# Mutating a nanobody against a Chloroflexota cupin

The target is a cupin from unclassified Chloroflexota, or possibly one domain of it.

Target sequence: MSRPELEARLRSEGLDAGAWSNGPGDRYAAHLHGYDKVLVCTAGSIRFGLPEHGGSAVLAVGDRLDLPAGTTHDAVVGPAGVTCLEADLPAGRLAELCRRVAGEW

Starting nanobody, numbered sequentially rather than by an antibody scheme: QVQLVESGGGLVQPGGSLRLSCAASGSISNAQEVGWYRQAPGEQRESVASMFKDGSISYADSVKGRFTISRDNAKNTVALQMNSLKPEDTAVYYCHARFREGRRYINYWGQGTQVTVSS

Structure prediction before any mutation:
């Protein structure tokens, strides 16, 4: 699914997404936000570490992560960099922390 | 467009303190994120401290309890107080700001300021 199709899919759910990109191997310290986030990888890959949940979520192109408010996460950008779409929501709009595979959402 | 200029870097002994300051040429009050990254030679750039639009603050585990981020929106400045400095804190420190403009997130970076922690 192309980036414009992914943007349209998010918009059909009422999600106002913006895009961002990062370079290969960029790292982000663990943190949390007081709002919900929906993330979709549109190029490259990124791994989100989820220390309170004992694991991680790797997003390849078309994969989605629903990240409820208050979920601690860190990140490591994949070897080819990453571009993601991100939509921020008021807390309580996402039912659960959930990774959704391309084609299944 | 925002320009970011760092200051306050230098040479300090282990256990010492430095205060980094970042002056922004425009308003940072609407930034999604403002903060500090660092990069040592041969290493990946890493987030050190960030302040988000919702008021939350994030620190790298390696600096928690030693570094404190603050900002002054009226002066368009972001500061990093660095205490109990260690040789592993040696790096170029970059000021960072992230904005939402329409359908894009846009990142601005300073040119960096060197921090060297050595006996």
């Amino acid at each position: 699914m192309s980036r414009p199709e992914l943007e349209a899919r998010l918009r059909s759910e009422g999600l106002d997404a913006g895009a961002w990109s990062n370079g290969p191997g960029d790292r982000y310290a663990a943190h949390l936000h007081g709002y919900d986030k929906v993330l979709v990888c549109t190029a490259g890959s990124i791994r989100f570490g989820l220390p309170e949940h004992g694991g991680s979520a790797v997003l390849a192109v078309g994969d989605r992560l629903d990240l409820p408010a208050g979920t601690t996460h860190d990140a490591v950008v994949g070897p080819a960099g990453v571009t993601c779409l991100e939509a921020d929501l008021p807390a309580g709009r996402l039912a659960e922390l959930c990774r959704r595979v391309a084609g299944e959402w | 467009q925002v320009q970011l200029v760092e200051s306050g870097g230098g040479l300090v002994q282990p256990g010492g303190s430095l205060r980094l300051s970042c002056a922004a040429s425009g308003s940072i009050s609407n930034a999604q994120e403002v903060g500090w990254y660092r990069q040592a030679p041969g290493e990946q750039r890493e987030s050190v401290a960030s302040m988000f639009k919702d008021g939350s603050i994030s620190y790298a585990d390696s600096v928690k309890g030693r570094f404190t981020i603050s900002r002054d929106n009226a002066k368009n400045t972001v500061a990093l107080q660095m205490n109990s400095l260690k040789p592993e804190d040696t790096a170029v420190y970059y000021c960072h700001a992230r904005f939402r403009e329409g359908r894009r997130y846009i990142n601005y970076w300073g040119q960096g300021t060197q921090v060297t922690v050595s006996s």

All structures and outcomes here are computed predictions, not measurements.

## Trial 1: p.Arg98Ser + p.Arg100Met

In the binder's CDR3, Arg98 lies against target Trp20 and pairs with Glu86, while Arg100 pairs with target Asp16 and hydrogen-bonds to the Ala17 backbone. After both mutations, the binder is predicted to hold on more loosely than the starting design, which remains the running best. No reliable pose emerges. Losing the salt bridges is a plausible cause, though neither mutation is isolated.

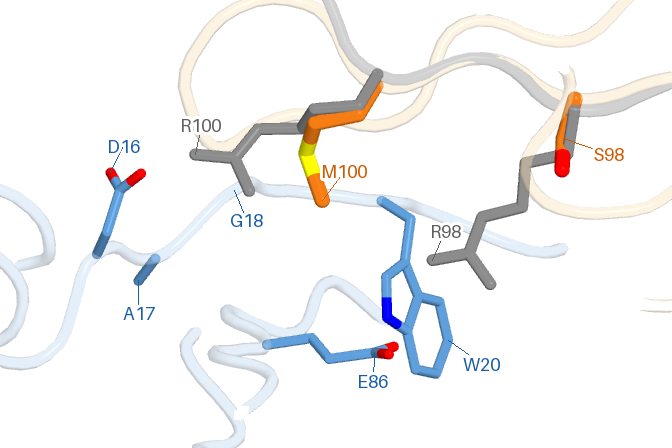
Mutations p.Arg98Ser + p.Arg100Met overlaid on the earlier pose, with old side chains gray, new ones orange, and target Asp16, Trp20 and Glu86 blue. In every panel, a dashed line is a polar contact in that particular model; the text follows the consensus of the predictions, so the two can differ.

## Trial 2: p.Phe52Leu

Phe52 in CDR2 rests against target His31 and His33. In the prediction, leucine appears detrimental to binding. Its placement is uncertain, but a smaller, nonaromatic side chain probably covers the histidine rings less well.

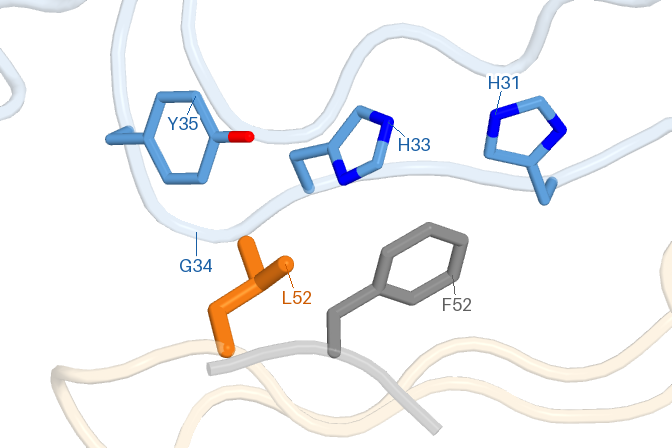
Mutation p.Phe52Leu beside target His31 and His33.

## Trial 3: p.Gln32Lys + p.Glu33Ala + p.Ser56Asn

In CDR1, Gln32 grazes target Asp88 and Glu33 has no stable contact; Ser56 in CDR2 brushes target Leu32 and His33. Applied together, the mutations are predicted to be highly beneficial, giving a new running best.

Binder Lys32 and Ala33 make no lasting contact, and Asn56 adds a light touch on target Gly34. Elsewhere, binder Arg45, Ser47 and Arg100 gain hydrogen bonds to the target backbone at Arg27, Ala29 and Asp16, respectively. The whole nanobody may seat better, but this trial cannot apportion credit.

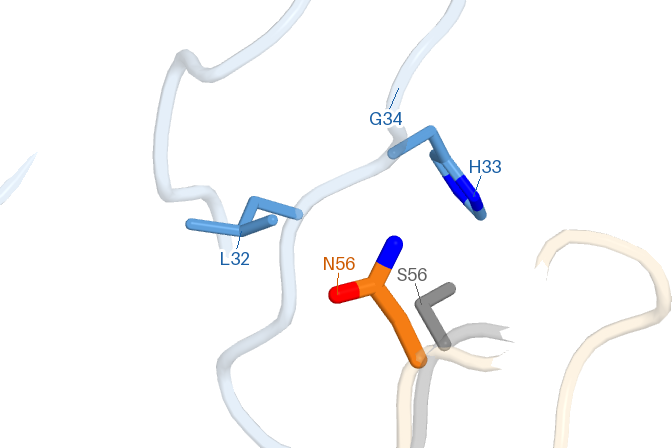
Mutation p.Ser56Asn near target Leu32, His33 and Gly34.

## Trial 4: p.Ser58Tyr + p.Arg104Val + p.Tyr105Trp

Ser58 in CDR2 hydrogen-bonds to the target's Ala30 backbone and contacts His31. In CDR3, Arg104 skims target Gly18 and Ala19, while Tyr105 covers those residues, Trp20 and Glu86, pairing backbones with Ala19. The computed verdict is greatly reduced binding, with no dependable pose. The larger rings may crowd the interface, although any of the mutations could be responsible.

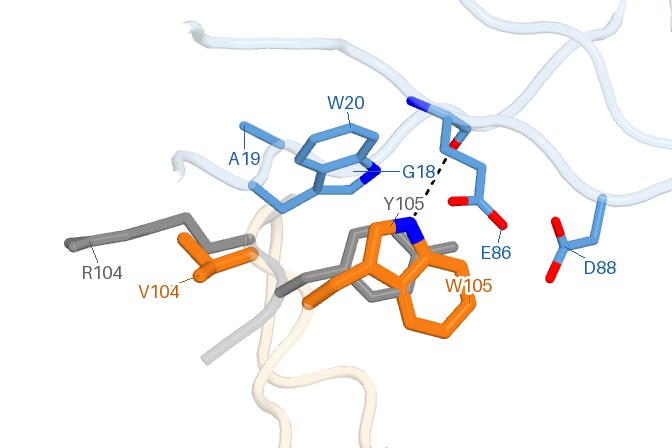
Mutations p.Arg104Val + p.Tyr105Trp with target Gly18, Ala19, Trp20 and Glu86.

## Trial 5: p.Asn56Ser

Binder Asn56, lightly touching target Leu32, His33 and Gly34, reverts to serine. The variant is predicted to bind less strongly than the running best. The Gly34 contact disappears, suggesting that asparagine's extra reach supplies part of the gain in trial 3.

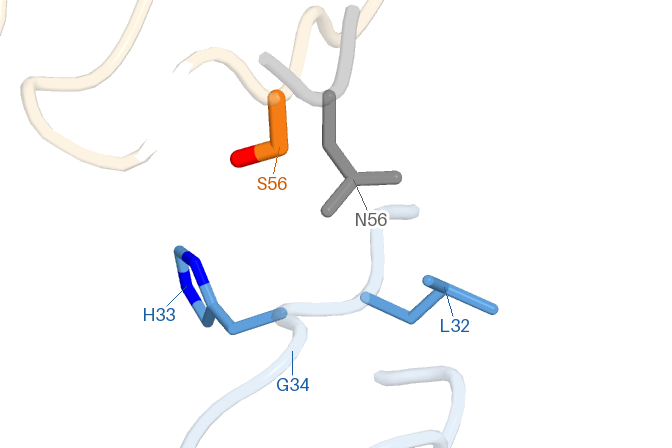
Mutation p.Asn56Ser beside target Leu32, His33 and Gly34.

## Trial 6: p.Arg103Ile

Arg103 in CDR3 pairs backbones with target Ala19 and sits near the similarly charged target Arg11. With isoleucine, the binder is expected to hold on more loosely than the running best. The backbone bond survives and the apparent repulsion is gone, so the contacts do not explain the loss.

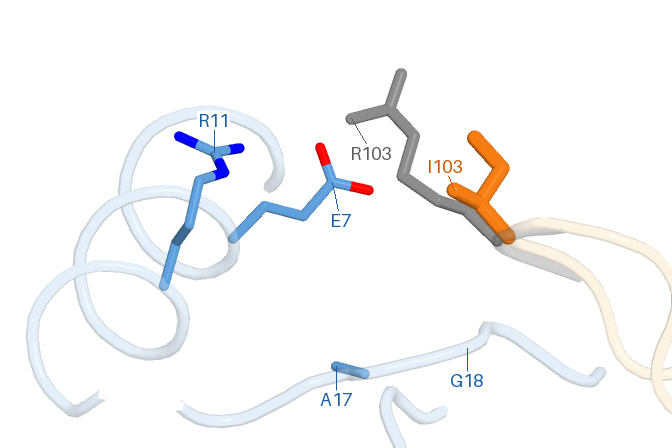
Mutation p.Arg103Ile near target Glu7, Arg11, Ala17 and Gly18.

## Trial 7: p.Lys53Asp

Lys53 in CDR2 has no persistent target contact. Reversing its charge appears beneficial to modelled binding, and Asp53 is carried forward. It only grazes target Tyr35, so altered local electrostatics may matter more than direct contact.

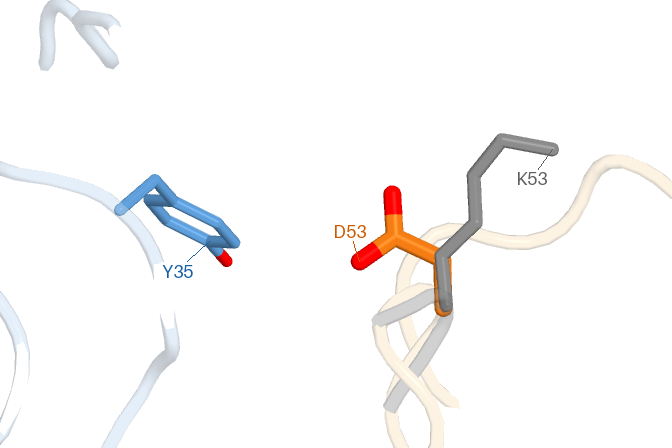
Mutation p.Lys53Asp beside target Tyr35.

## Trial 8: p.Val34Ile + p.Glu101Arg

Neither Val34 in CDR1 nor Glu101 in CDR3 consistently touches the target. Applied to this binder, the pair is predicted to be beneficial, and both join the running best. The new residues also lack stable contacts, leaving the gain unexplained; internal packing or longer-range charge effects are possibilities.

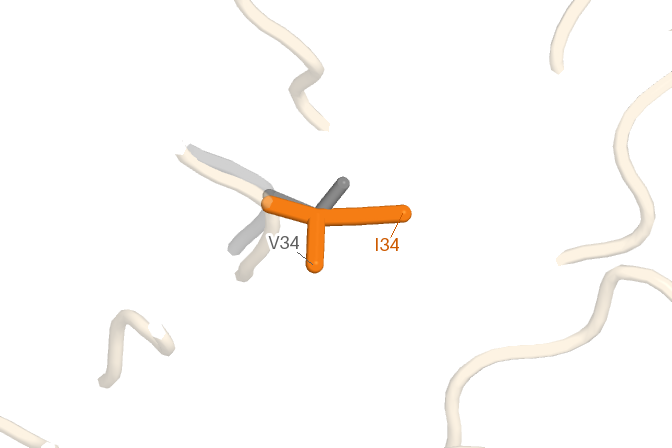
Mutation p.Val34Ile, with no target residue close enough to draw.

## Trial 9: p.Ser58Asp

Binder Ser58 bonds to the target's Ala30 backbone and sits against His31. The predicted verdict on aspartate is sharply reduced binding.

Asp58 still contacts target His31 but bonds to the Leu32 backbone instead. Binder Ser47, Asn56 and Tyr105 gain contacts, while framework Gln44 loses its hydrogen bond to target Arg27 and framework Arg45 its packing against target Asp26. A carboxylate cannot donate a hydrogen bond as serine does, which may force a poorer fit.

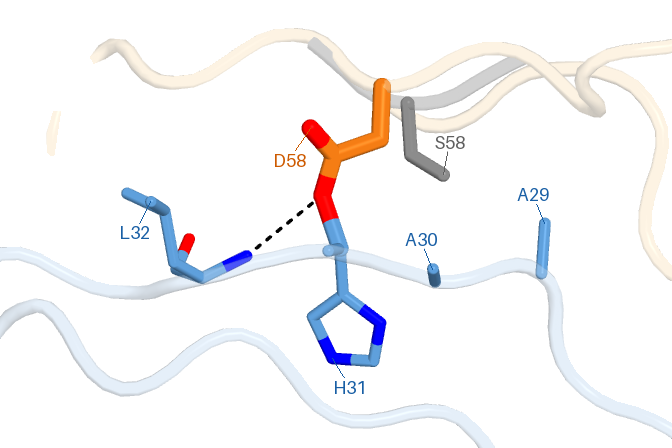
Mutation p.Ser58Asp with target Ala30, His31 and Leu32.

## Trial 10: p.Ser58Asn + p.Tyr59Asp + p.Tyr105Leu

Binder Ser58 engages target Ala30 and His31, its neighbour Tyr59 brushes target Ala29, and binder Tyr105 covers target Gly18 through Trp20 and Glu86. This variant is modelled as binding far less strongly than the running best. Its pose is unresolved; losing the small hydroxyl at 58 or the broad ring at 105 could contribute.

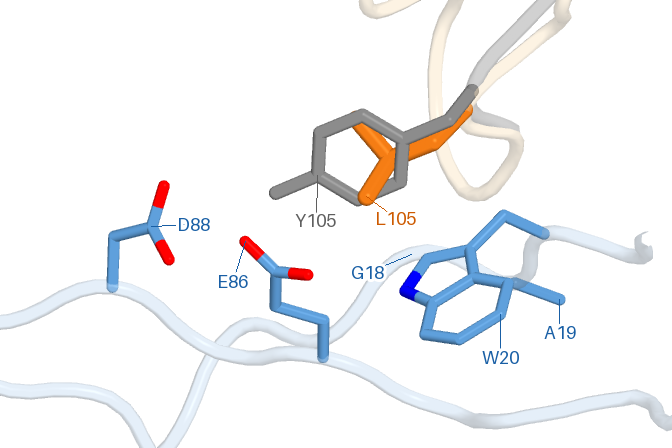
Mutation p.Tyr105Leu near target Gly18, Ala19, Trp20 and Glu86.

## Trial 11: p.Arg100Tyr

Binder Arg100 forms a salt bridge with target Asp16 and hydrogen-bonds to the Asp16 and Ala17 backbones. After this mutation, the predicted grip is much looser than the running best's.

Tyr100 simply leans on target Gly18. New salt bridges, from binder Lys32 to target Asp88 and binder Arg103 to target Asp16, do not compensate. This target loop seems to need arginine's combination of charge and hydrogen-bond donors at position 100.

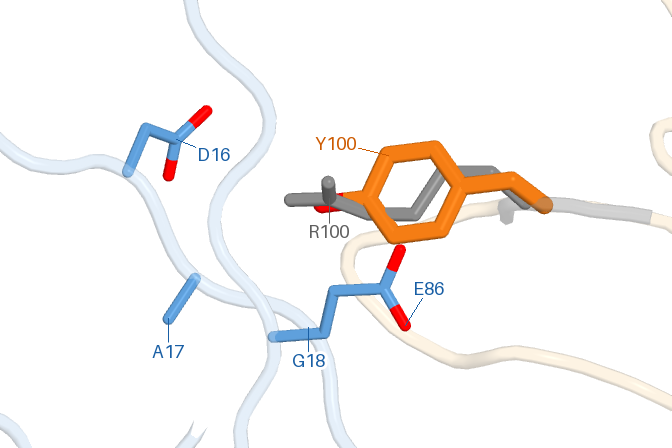
Mutation p.Arg100Tyr beside target Asp16, Ala17 and Gly18.

## Trial 12: p.Lys32Leu + p.Phe52Leu + p.Arg103Gln

On the binder, Lys32 has no steady partner, Phe52 meets target His31 and His33, and Arg103 bonds to target Ala19 near Arg11. The combination appears strongly detrimental to computed binding. No trustworthy pose results, but the loss is consistent with the single mutations at 52 and 103.

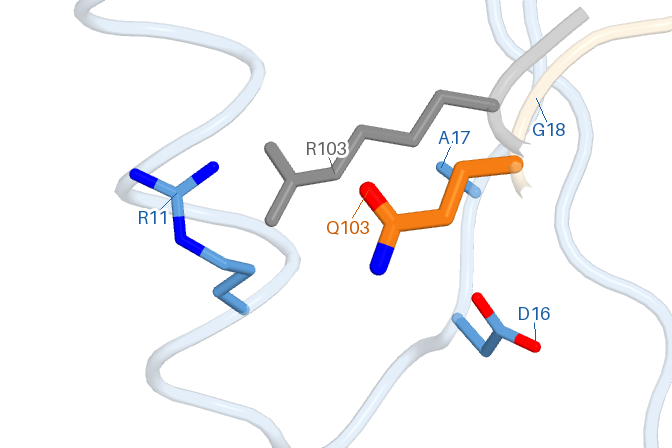
Mutation p.Arg103Gln overlaid on the earlier pose, near target Arg11 and Asp16.

## Trial 13: p.Asp54Tyr

Asp54 in CDR2 hydrogen-bonds to the target's Gly34 backbone and nestles against Tyr35. Applied here, tyrosine is predicted to be very detrimental. The binder cannot be placed reliably; presumably a bulky ring cannot reproduce the carboxylate's backbone bond.

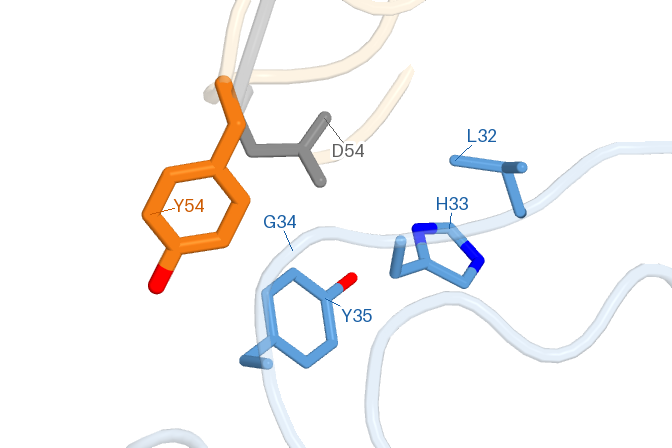
Mutation p.Asp54Tyr overlaid on the earlier pose, beside target Gly34 and Tyr35.

## Trial 14: p.Phe52Leu + p.Asp54Leu + p.Arg98Asp

Binder Phe52 contacts target His31 and His33, and binder Asp54 target Gly34 and Tyr35. Binder Arg98 now rests on target Trp20 without its original salt bridge. The modelled verdict is much reduced binding, with no clear pose. Disturbing CDR2 and CDR3 together probably weakens both footholds.

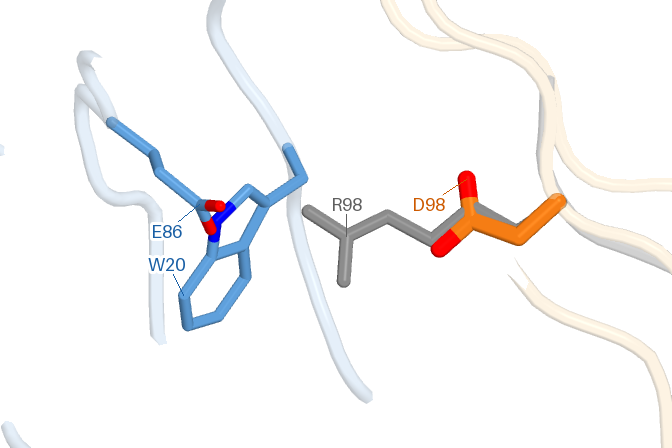
Mutation p.Arg98Asp overlaid on the earlier pose, near target Trp20 and Glu86.

## Trial 15: p.Arg98Thr

Here binder Arg98, lying against target Trp20, changes alone. The variant is expected to bind far less strongly than the running best. The pose shifts, leaving Thr98 faintly touching target Pro51 through Gly54, and binder Gln44 loses its bond to target Arg27. Arginine's long side chain and flat cationic tip suit a tryptophan ring and may anchor the original pose.

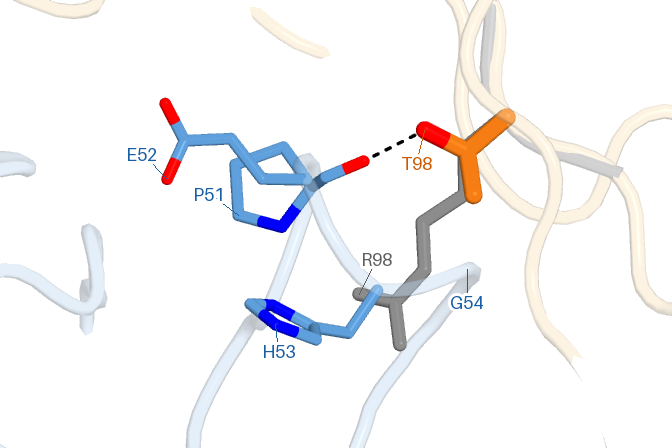
Mutation p.Arg98Thr near target Pro51 through Gly54, with the old binder overlaid on the new pose.

## Trial 16: p.Arg100His + p.Arg103Asp

Binder Arg100 holds target Asp16 and Ala17, while binder Arg103 bonds to target Ala19 near Arg11. After these mutations, the binder is predicted to hold on far more loosely than the running best. The geometry is uncertain, but any attraction to Arg11 is probably outweighed by removing positive charge near Asp16.

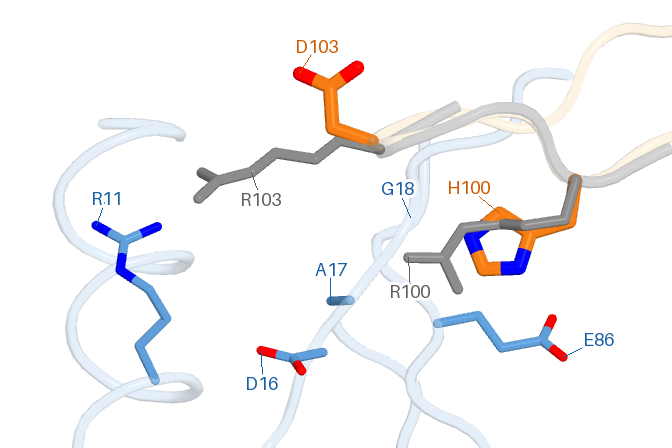
Mutations p.Arg100His + p.Arg103Asp with target Arg11, Asp16 and Ala17.

## Trial 17: p.Asn107Asp

Asn107 in CDR3 lightly touches target Ser21 and Asn22. Aspartate appears beneficial to predicted binding and enters the running best. It grazes only Ser21, but binder Arg98 gains a hydrogen bond to that residue's backbone, and framework Ser47 settles against target Tyr28. The new carboxylate may help orient Arg98.

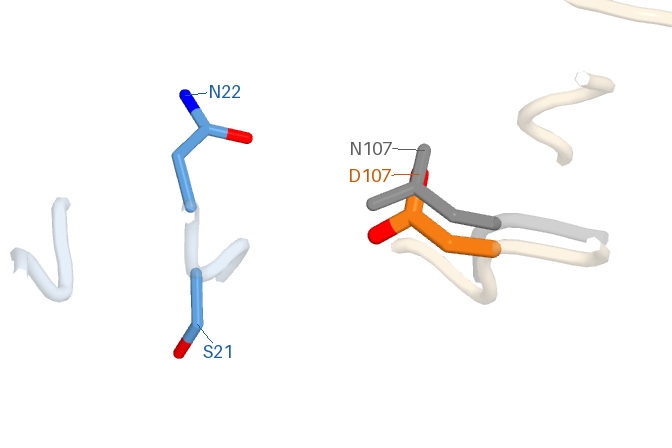
Mutation p.Asn107Asp beside target Ser21 and Asn22.

## Trial 18: p.Ser58Asn + p.Arg98Asn + p.Arg100His

Binder Ser58 engages target Ala30 and His31; binder Arg98, target Trp20 through Asn22; and binder Arg100, target Asp16 and Ala17. Applied together, the mutations are predicted to be severely detrimental. No convincing pose forms, plausibly because each position is already sensitive when changed alone.

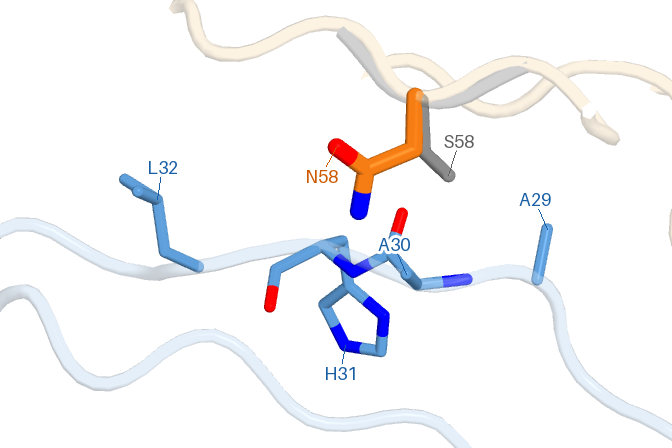
Mutation p.Ser58Asn overlaid on the earlier pose, near target Ala30 and His31.

## Trial 19: p.Asp54Glu

Binder Asp54 bonds to the target's Gly34 backbone and contacts Tyr35. The computed verdict on glutamate is essentially unchanged binding, so Asp54 stays. Glu54 preserves both interactions and also presses against Gly34. Binder Asn56 gains a bond to the target's Leu32 backbone, while binder Ser58 loses its packing against target His31. Unlike tyrosine, glutamate retains the carboxylate, which probably matters more than exact length.

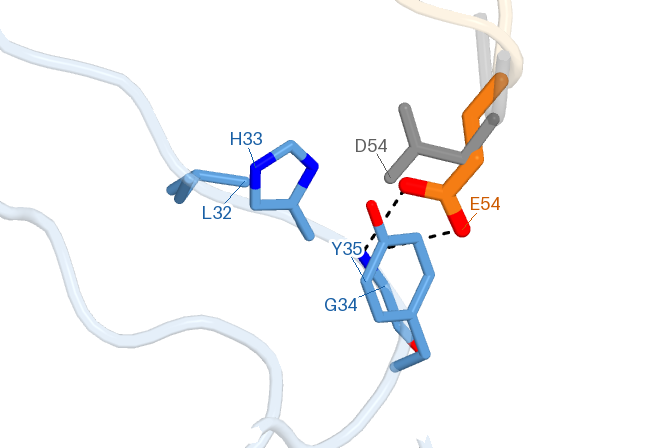
Mutation p.Asp54Glu beside target Gly34 and Tyr35.

## The overall best design

The best design comes from trial 17 and is predicted to bind far better than the start, with a confidently modelled interface. It carries p.Gln32Lys + p.Glu33Ala + p.Val34Ile + p.Lys53Asp + p.Ser56Asn + p.Glu101Arg + p.Asn107Asp.

Final sequence: QVQLVESGGGLVQPGGSLRLSCAASGSISNAKAIGWYRQAPGEQRESVASMFDDGNISYADSVKGRFTISRDNAKNTVALQMNSLKPEDTAVYYCHARFRRGRRYIDYWGQGTQVTVSS

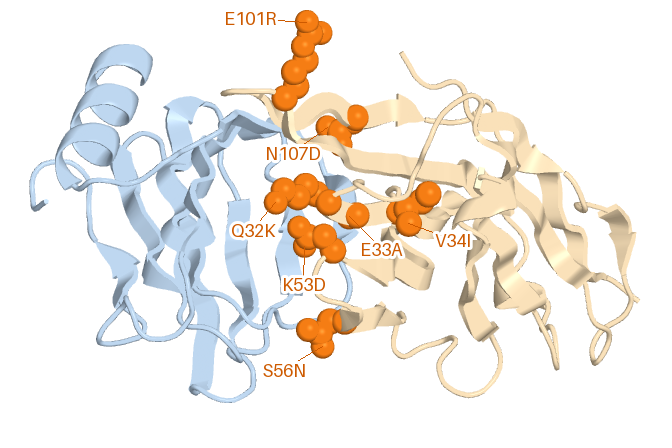
The final complex, with the target pale blue, the binder pale orange, and side chains that differ from the start as orange spheres.

## What this target wants from a binder

In CDR3, the predictions favor arginine at 98 against target Trp20 and at 100 against target Asp16. They also favor Arg103 despite its like-charged neighbour. Binder Tyr105, lying across target Gly18 through Trp20, looks worth keeping, though it is never changed alone.

In CDR2, they favor phenylalanine at 52 against the target histidines, a carboxylate at 54 for the target's Gly34 backbone, and small, neutral serine at 58 for its Ala30 backbone. Framework Tyr37 and Gln44 through Ser47 complete the interface along target Gly25 through Ala29, but are untested.

The predicted gains come from peripheral positions, including binder Asp53, Asn56 and Asp107. The changes to avoid are replacing the contacting CDR3 arginines, or placing leucine at 52, a bulky ring at 54 or an acid at 58.